# Interface mutations in a minibinder against a LemA family protein

The target was a LemA family protein from Roseobacteraceae. Its binding site was a mostly helical surface that mixed hydrophobic side chains with polar and charged ones.

Target sequence: MSATRHILDGLAAVDPRIWQAVIAGLFVAVGWIVNGAQMRRDAARLRREQREDVQRALVAEIKHYLEVLEGEDLNAAWEAMQPRIAEGYVPFLPTEYNDMVFQSVLDNIHILPKEVIDPVVKYYSQLNAIEVQIADSRLKPFVEGTDEASRKRREIAYFQYLQMKQRARTYAIDALKHLGADPAISSPGSARSDR

Starting sequence of the 89-residue minibinder: SEKEEKADEIYVEIIKLFFRAAKTGPSENKKFYVKAFQIILNPDDSPLEKMEKIMEAYADFVKENGDDNQEVKKFLAKLFKLLEELNAL

Predicted structure:
């Protein structure tokens, strides 16, 4: 009791100007806390908006190529091309550029939820595999041979090319399904989904 | 968990490494990078098993292209550093 009363007496003797400075300091500290909270809210909103923009851009790019893939009759293409290759025709595989959006967002890919990253990466990896197959089809060892073994290699390579496009279609559909999921709806569950 | 977060960070770095490498350079390099990343995407393999399979793919690359490709060696060194970090978790 006595020590507590001495402390209270000491506080009461404090110059009013010192109390005014303490109160002003508290208001400044509150202002810093409020400003810091506002900045954190603004940063979180910006990150959410970036993620949503990245997701919409990827959806648009994947949908665009999926429309192309769905417009192709791959069985008919095989049936038309296989006999020509067997007779010595060297098929032309057109170059395609269907990953420009993905490349532009690659540095920020971590902003996406893990359950979205995996199917998106699987799809774009398949596009890279197709590009390699296309590039290989233009190399001299592939195009120059006229014997039966060379024709068979081209036949196999064209079939593989069509299989890669079929897989790309499947992976595009899967990626689009995962891109429709909003990670914010089930925040902790989205971070842990698939565990 | 912190281990799972670290593993995710390493995986993102592997993704970036692959997609940056796959867009440039000669076709034979890109063919190796695509093969290496297909091995990476196999969920059933440990990081050590992935390194073993990638070394087998590299041996095939060397057989066809020689052992003096510095760009592929740089890619492999970076990839194996990341896989070793992943294995150490």
């Amino acid at each position: 009791m006595s020590a507590t009363r001495h402390i209270l007496d000491g506080l009461a003797a404090v110059d009013p100007r010192i109390w005014q400075a303490v109160i002003a300091g508290l208001f400044v500290a509150v202002g810093w806390i409020v400003n810091g909270a506002q900045m954190r809210r603004d940063a979180a909103r910006l990150r959410r908006e970036q993620r949503e923009d990245v997701q919409r851009a990827l959806v648009a790019e994947i949908k665009h190529y999926l429309e192309v893939l769905e417009g192709e009759d791959l069985n008919a293409a095989w049936e038309a091309m296989q006999p020509r290759i067997a007779e010595g025709y060297v098929p032309f595989l057109p170059t395609e550029y269907n990953d420009m959006v993905f490349q532009s967002v690659l540095d920020n890919i971590h902003i996406l939820p893990k359950e979205v990253i995996d199917p998106v990466v699987k799809y774009y990896s398949q596009l890279n595999a197709i590009e390699v197959q296309i590039a290989d089809s233009r190399l001299k060892p592939f195009v120059e041979g006229t014997d039966e073994a060379s024709r068979k290699r081209r036949e196999i390579a064209y079939f593989q090319y069509l299989q890669m496009k079929q897989r790309a279609r499947t992976y595009a559909i899967d990626a689009l399904k995962h891109l429709g999921a909003d990670p914010a709806i089930s925040s902790p569950g989205s971070a842990r989904s698939d565990r | 968990s912190e281990k799972e977060e670290k593993a995710d960070e390493i995986y993102v770095e592997i993704i970036k490494l692959f997609f940056r490498a796959a867009k440039t350079g000669p076709s034979e390099n890109k063919k190796f990078y695509v093969k290496a990343f297909q091995i990476i995407l196999n969920p059933d393999d440990s990081p050590l098993e992935k390194m073993e399979k990638i070394m087998e793919a590299y041996a095939d690359f060397v057989k066809e292209n020689g052992d003096d490709n510095q760009e592929v060696k740089k890619f492999l060194a970076k990839l194996f550093k990341l896989l070793e970090e992943l294995n150490a978790l």

The site ran roughly from target Asp99 to Leu139, and the binder met it with helices 1 and 2. Each round tested a variant of the running best. All structures and binding outcomes described here were computed, and none was measured in an assay.

## 1. Asp8 to Asn and Ala22 to Leu

Both mutations lay in binder helix 1, where Asp8 formed a salt bridge with target Lys114 and Ala22 only grazed target Asn128. With both in place, predicted affinity was higher, and the variant became the running best.

Leu22 packed against Asn128, while Asn8 gave up the salt bridge and merely brushed target Lys114 and Ile117. The larger leucine may have filled a gap, but neighbouring contacts also shifted, and neither mutation was tested alone.

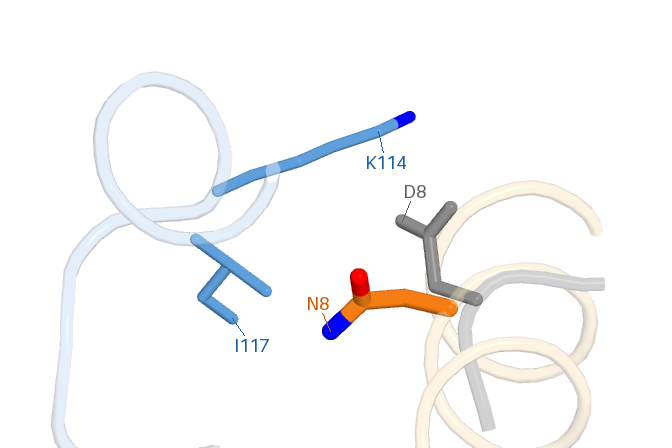
Binder Asp8 (gray) to Asn (orange), with target Lys114 and Ile117 in blue. Dashes in these pictures mark polar contacts in a single prediction; only those that persist from model to model count as bonds in the text.

## 2. Lys16 to Phe and Lys31 to Ser

Binder Lys16, in helix 1, lay against target Leu106 and Asp107 and hydrogen-bonded to the Asp107 backbone. Lys31, in helix 2, formed a salt bridge with target Asp136. Replacing both gave a large loss of predicted affinity.

The variant could not be placed reliably on the target. Removing positive charges beside two aspartates was a plausible cause, although each mutation's share was unknown.

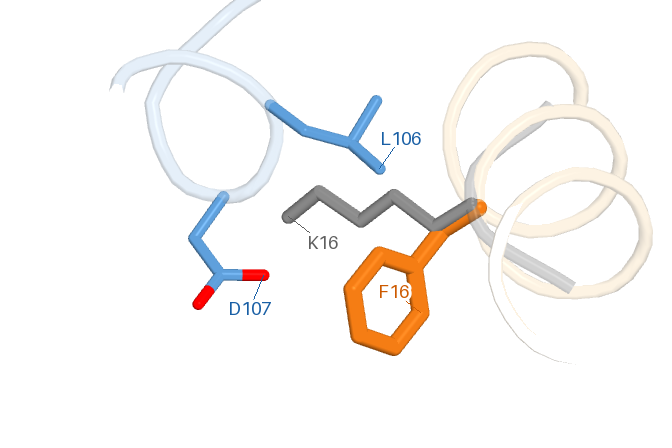
Lys16 to Phe beside target Leu106 and Asp107, with the variant overlaid on the earlier design's pose.

## 3. Phe19 to Ile

Binder Phe19, in helix 1, nestled among target Phe102, Leu106, Val121, Tyr124, Ser125 and Asn128. After mutation to Ile, predicted affinity fell sharply relative to the running best.

Ile19 retained only Phe102 and Leu106, and binder Lys16 lost its hydrogen bond to the target backbone. The shorter, branched side chain apparently could not span the pocket as the ring had.

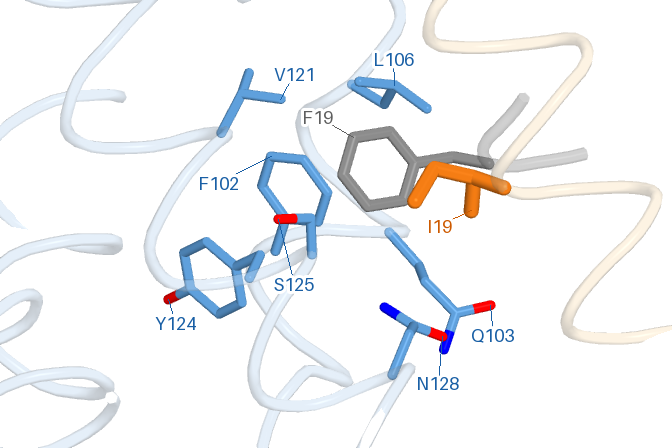
Phe19 to Ile among target residues including Phe102, Leu106, Val121 and Tyr124.

## 4. Asn8 to Trp and Phe19 to Ile

Binder Asn8 lightly touched target Lys114 and Ile117, while Phe19 occupied the pocket around target Phe102 and Tyr124. Once Trp and Ile replaced them, modelled affinity was much lower.

No dependable binding arrangement emerged. Ile19 alone had already caused a large loss, so this round revealed little about Trp8.

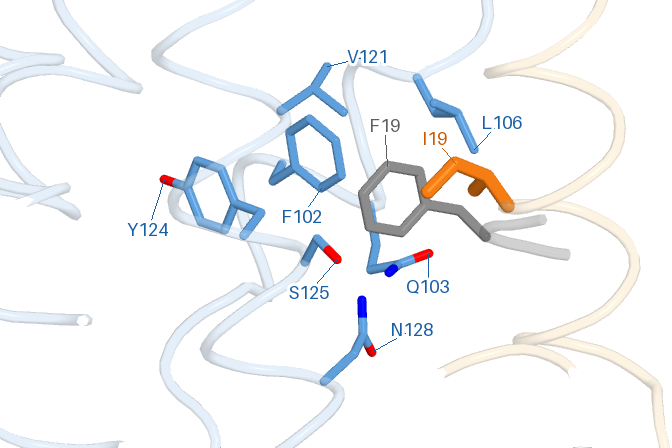
Phe19 to Ile, with target Phe102, Leu106, Tyr124 and Ser125 among the residues shown.

## 5. Ile15 to Met

Binder Ile15, one helical turn from Phe19, rested on target Val121. The Met variant showed a large predicted loss of affinity.

Its position on the target was uncertain, leaving no contacts to interpret. Methionine is also hydrophobic, but it is longer and more flexible, so the compact shape of isoleucine may have mattered.

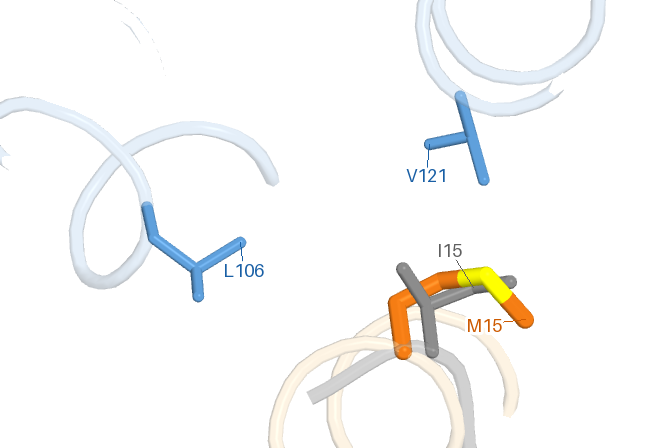
Ile15 to Met near target Leu106 and Val121.

## 6. Phe19 to Val

The ring of binder Phe19 reached from target Phe102 and Leu106 across to the helix bearing Val121 and Ser125. Following mutation to Val, computed affinity dropped far below that of the running best.

The complex could not be modelled with confidence. Valine is smaller still than isoleucine and probably left much of the pocket empty.

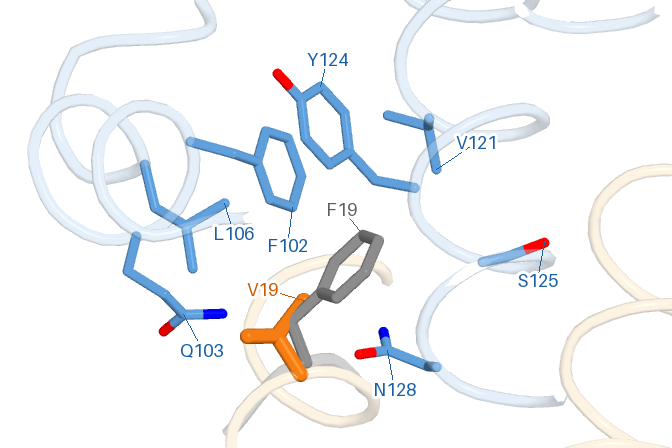
Phe19 to Val amid target Phe102, Leu106, Val121, Ser125 and their neighbours.

## 7. Leu41 to Tyr

Leu41, in binder helix 2, contacted target Val121. With Tyr in its place, predicted affinity was lower.

Tyr41 still met Val121, and binder Lys31 gained contact with target Val132, so the contacts did not explain the decline. The bulkier ring and its hydroxyl may have fitted less comfortably than leucine.

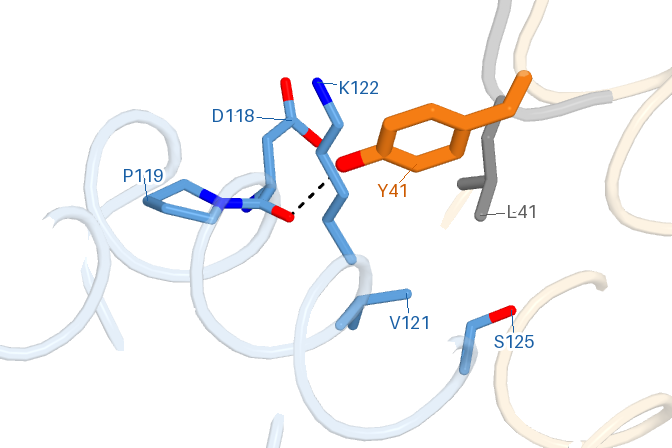
Leu41 to Tyr near target Asp118, Pro119, Val121, Lys122 and Ser125.

## 8. Phe19 to Trp

This round enlarged the aromatic side chain at binder position 19, where Phe had touched both the Phe102 and Val121 sides of the target pocket. The variant suffered a large loss in predicted affinity.

Trp19 kept target Phe102, Leu106, Tyr124 and Asn128 and reached Asp99, but lost Val121 and Ser125. A salt bridge gained between binder Lys23 and target Asp99 did not compensate. The larger ring seemed to sit differently, suggesting that aromatic character alone was insufficient.

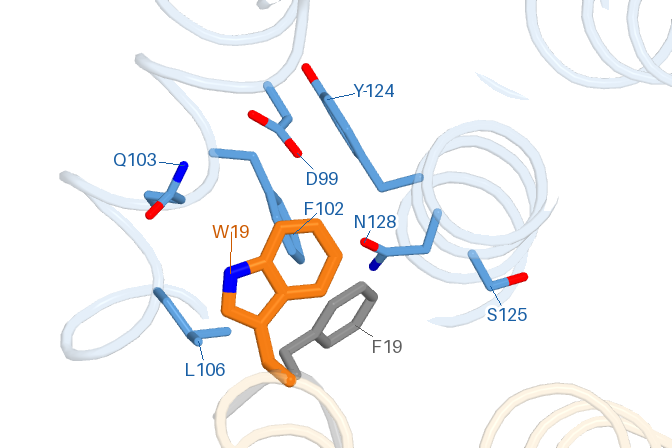
Phe19 to Trp among target residues including Asp99, Phe102, Leu106 and Tyr124.

## 9. Glu4 to Asp and Phe37 to Tyr

Binder Glu4, in helix 1, had no lasting target contact, whereas Phe37, in helix 2, lay against target Val121 and Ser125. After both mutations, predicted affinity was roughly maintained, and the running best was retained.

Asp4 likewise found no stable partner, and Tyr37 preserved the ring's contacts, suggesting room for a hydroxyl. Elsewhere, binder Lys16 exchanged its backbone hydrogen bond for a salt bridge with target Asp107, and binder Phe19 traded target Val121 and Tyr124 for Asp99.

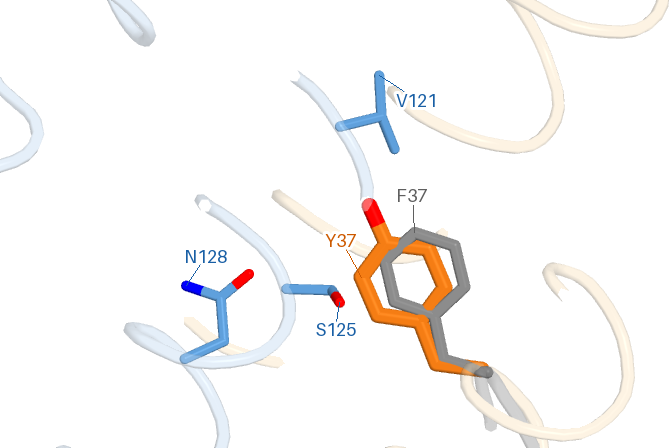
Phe37 to Tyr beside target Val121, Ser125 and Asn128.

## 10. Lys16 to Asn

Binder Lys16 stretched along target Leu106 and Asp107, donating a hydrogen bond to the latter's backbone. Once Asn was in the sequence, expected affinity was much lower.

Asn16 scarcely reached either residue, and the hydrogen bond disappeared. Together with round 2, this suggested a need for lysine's long hydrocarbon stem and charged tip, a combination that neither Asn nor Phe offers.

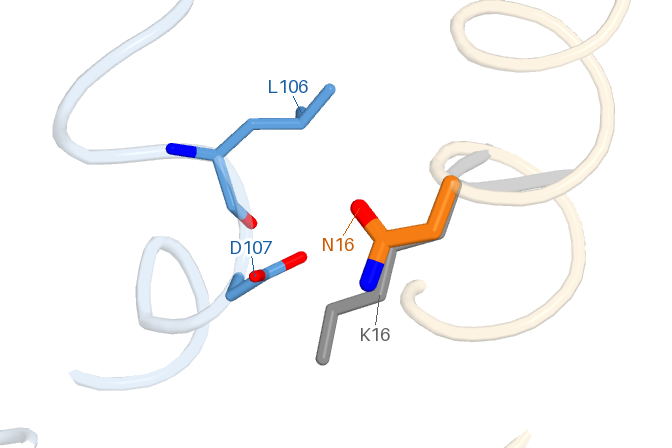
Lys16 to Asn next to target Leu106 and Asp107.

## 11. Asn8 to Trp

Binder Asn8 made only glancing contact with target Lys114 and Ile117. Mutating it alone to Trp gave a predicted affinity gain, and the variant became the running best.

Trp8 packed against both residues, and binder Lys23 gained salt bridges with target Asp99 and Glu131. The broad indole ring probably covered Ile117 and the nonpolar stem of Lys114. The loss in round 4 therefore appeared to come from Ile19.

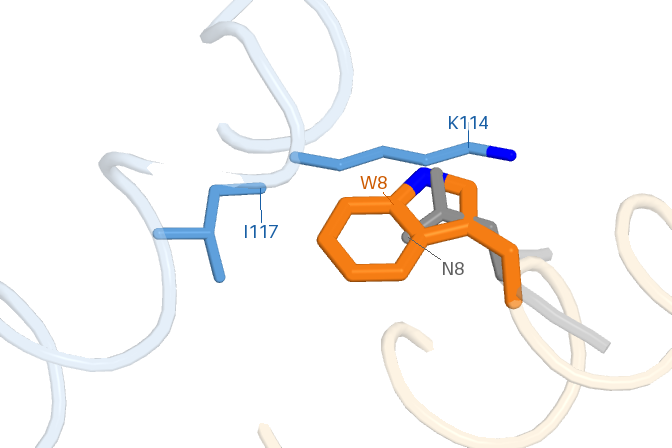
Asn8 to Trp beside target Lys114 and Ile117.

## 12. Ser27 to Leu

Ser27, near the start of binder helix 2, skimmed target Val132, Asp136 and Leu139. Following mutation to Leu, predicted affinity rose above that of the running best, and Leu27 was carried forward.

The leucine settled against target Val132, Ala135, Asp136 and Leu139, although binder Lys30 lost contact with Val132. It likely buried a largely hydrophobic patch that serine was too small and polar to cover.

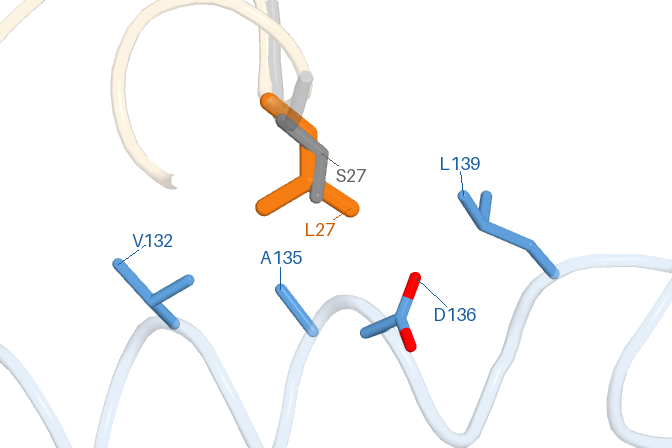
Ser27 to Leu with target Val132, Ala135, Asp136 and Leu139.

## 13. Lys31 to Asn and Val34 to Gln

In binder helix 2, Lys31 paired with the charge of target Asp136, and Val34 sat against target Ala129 and Val132. With Asn and Gln substituted, modelled affinity was lower.

Asn31 hydrogen-bonded to Asp136. Gln34 hydrogen-bonded to the backbone and side chain of target Ser125 and packed against Asn128 and Ala129, while binder Gln38 also bonded to Ser125. Because polar groups must shed water to pair up, these bonds may not have repaid the lost salt bridge and valine packing. The two mutations were not tested separately.

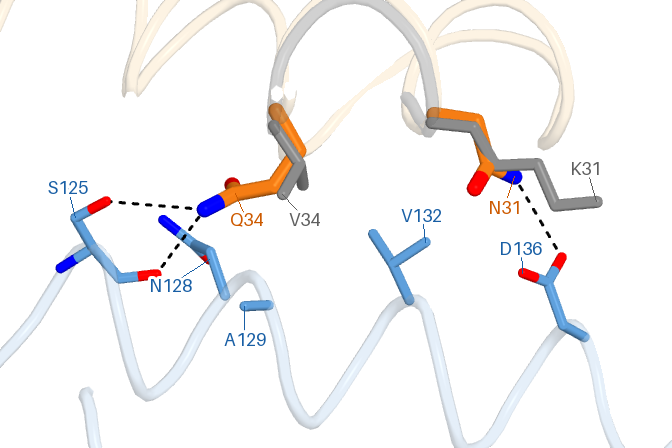
Val34 to Gln and Lys31 to Asn along target Ser125, Asn128, Ala129, Val132 and Asp136.

## 14. Leu22 to Met

Binder Leu22 leaned on target Asn128. The Met variant was about level with the running best in predicted affinity, and Leu22 was kept.

Met22 held the same contact, suggesting that either nonpolar side chain could serve. Other changes may have cancelled out: binder Phe18 gained packing with target Ser125 and binder Lys30 a salt bridge with target Glu131, while binder Val34 and Leu41 lost target Val132 and Val121, respectively.

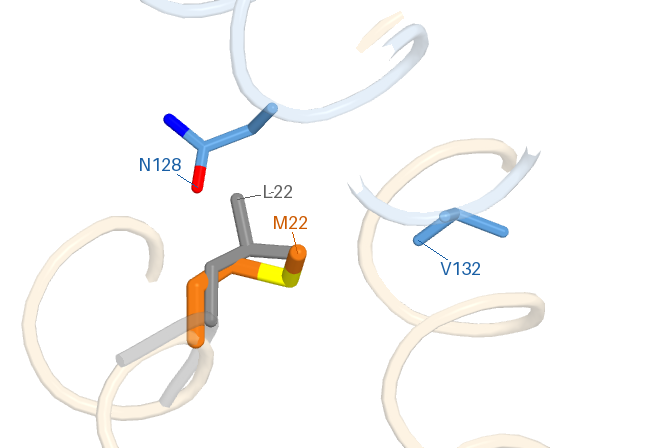
Leu22 to Met near target Asn128 and Val132.

## 15. Phe19 to Ser and Arg20 to Lys

Binder Phe19 now contacted target Phe102, Leu106, Val121, Tyr124 and Ser125, and its neighbour Arg20 formed a salt bridge with target Asp107. After both mutations, computed affinity decreased steeply from the running best.

Ser19 touched only Leu106, Lys20 had no persistent partner, and binder Lys16 lost its packing against Leu106. Emptying the pocket could have accounted for the result, although the missing salt bridge may have contributed.

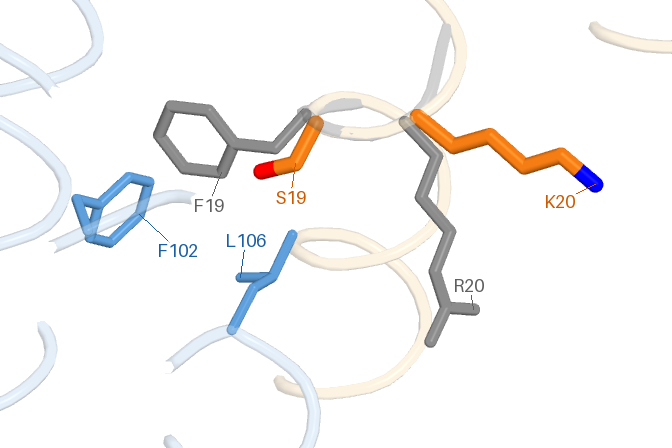
Phe19 to Ser and Arg20 to Lys near target Phe102 and Leu106, with the old binder overlaid on the new pose.

## 16. Phe19 to His

Binder Phe19 lay among the largely nonpolar side chains of target Phe102, Leu106, Val121 and Tyr124, and also touched Ser125. Once His replaced it, predicted affinity was far lower.

His19 kept just Phe102 and Leu106. Its smaller, more polar ring was presumably a poor match for the pocket in both reach and chemistry.

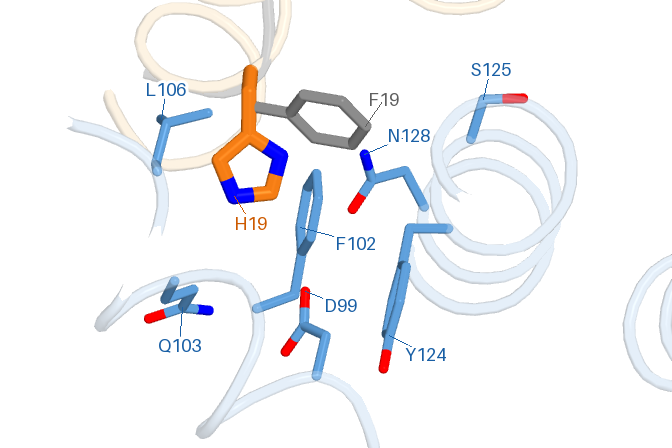
Phe19 to His among target residues including Phe102, Leu106, Tyr124 and Ser125.

## 17. Phe19 to Val

This mutation repeated round 6 in a binder now carrying Trp8 and Leu27, whose Phe19 still spanned the target pocket from Phe102 to Ser125. The variant showed a large predicted affinity loss.

This time the complex could be modelled, and Val19 reached only target Phe102 and Leu106. Better packing at the ends of the interface apparently could not offset a gap in the middle.

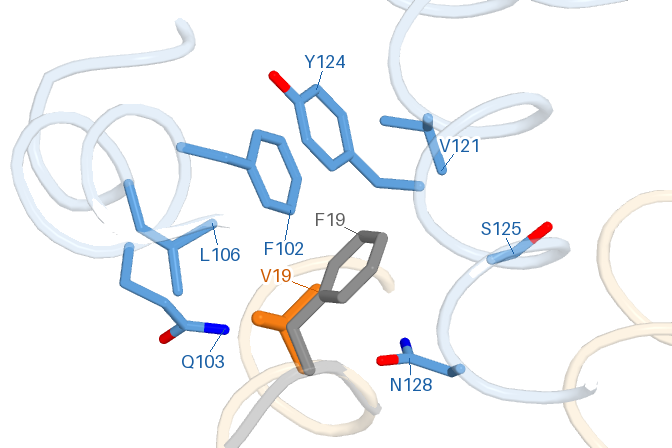
Phe19 to Val, with target Phe102, Leu106, Val121 and Tyr124 among the residues shown.

## The best design and the target's preferences

The best design came from round 12, and its predicted affinity was far above that of the start. It differed by Asp8 to Trp, Ala22 to Leu and Ser27 to Leu, and its interface was modelled with confidence.

Final sequence: SEKEEKAWEIYVEIIKLFFRALKTGPLENKKFYVKAFQIILNPDDSPLEKMEKIMEAYADFVKENGDDNQEVKKFLAKLFKLLEELNAL

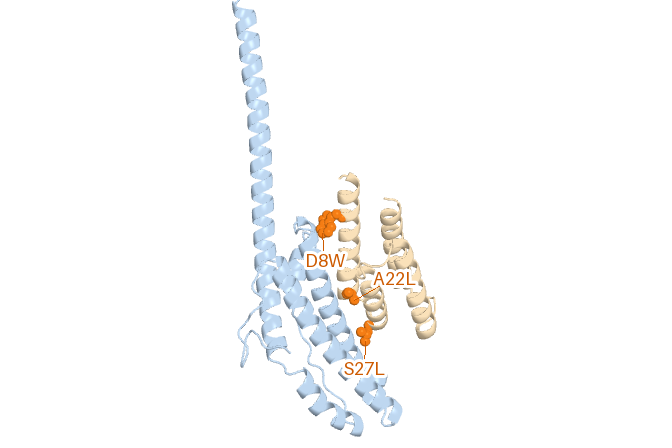
The whole final complex, with the target in pale blue, the binder in pale orange and side chains that differ from the start as orange spheres.

The predictions favored an interface centred on binder Phe19, filling the pocket formed by target Phe102, Leu106, Val121, Tyr124 and Ser125. Beside it, they favored a compact Ile15 on target Val121 and a long Lys16 reaching the backbone of target Asp107.

Toward the ends of the site, the predictions favored substantial hydrophobic side chains: Trp8 against target Lys114 and Ile117, and Leu27 on the patch from target Val132 to Leu139. Binder position 22 accepted Leu or Met, and position 37 appeared to accept Phe or Tyr. Binder Tyr11, Arg20 and Lys31 supplied polar partners for target Asp118, Asp107 and Asp136, respectively, although their individual contributions were not isolated.

The changes to avoid, according to the predictions, were smaller, larger or more polar replacements for binder Phe19, Met at position 15, Asn at 16 and Tyr at 41. Trading the Lys31 salt bridge and Val34 packing together for hydrogen bonds was also disfavored.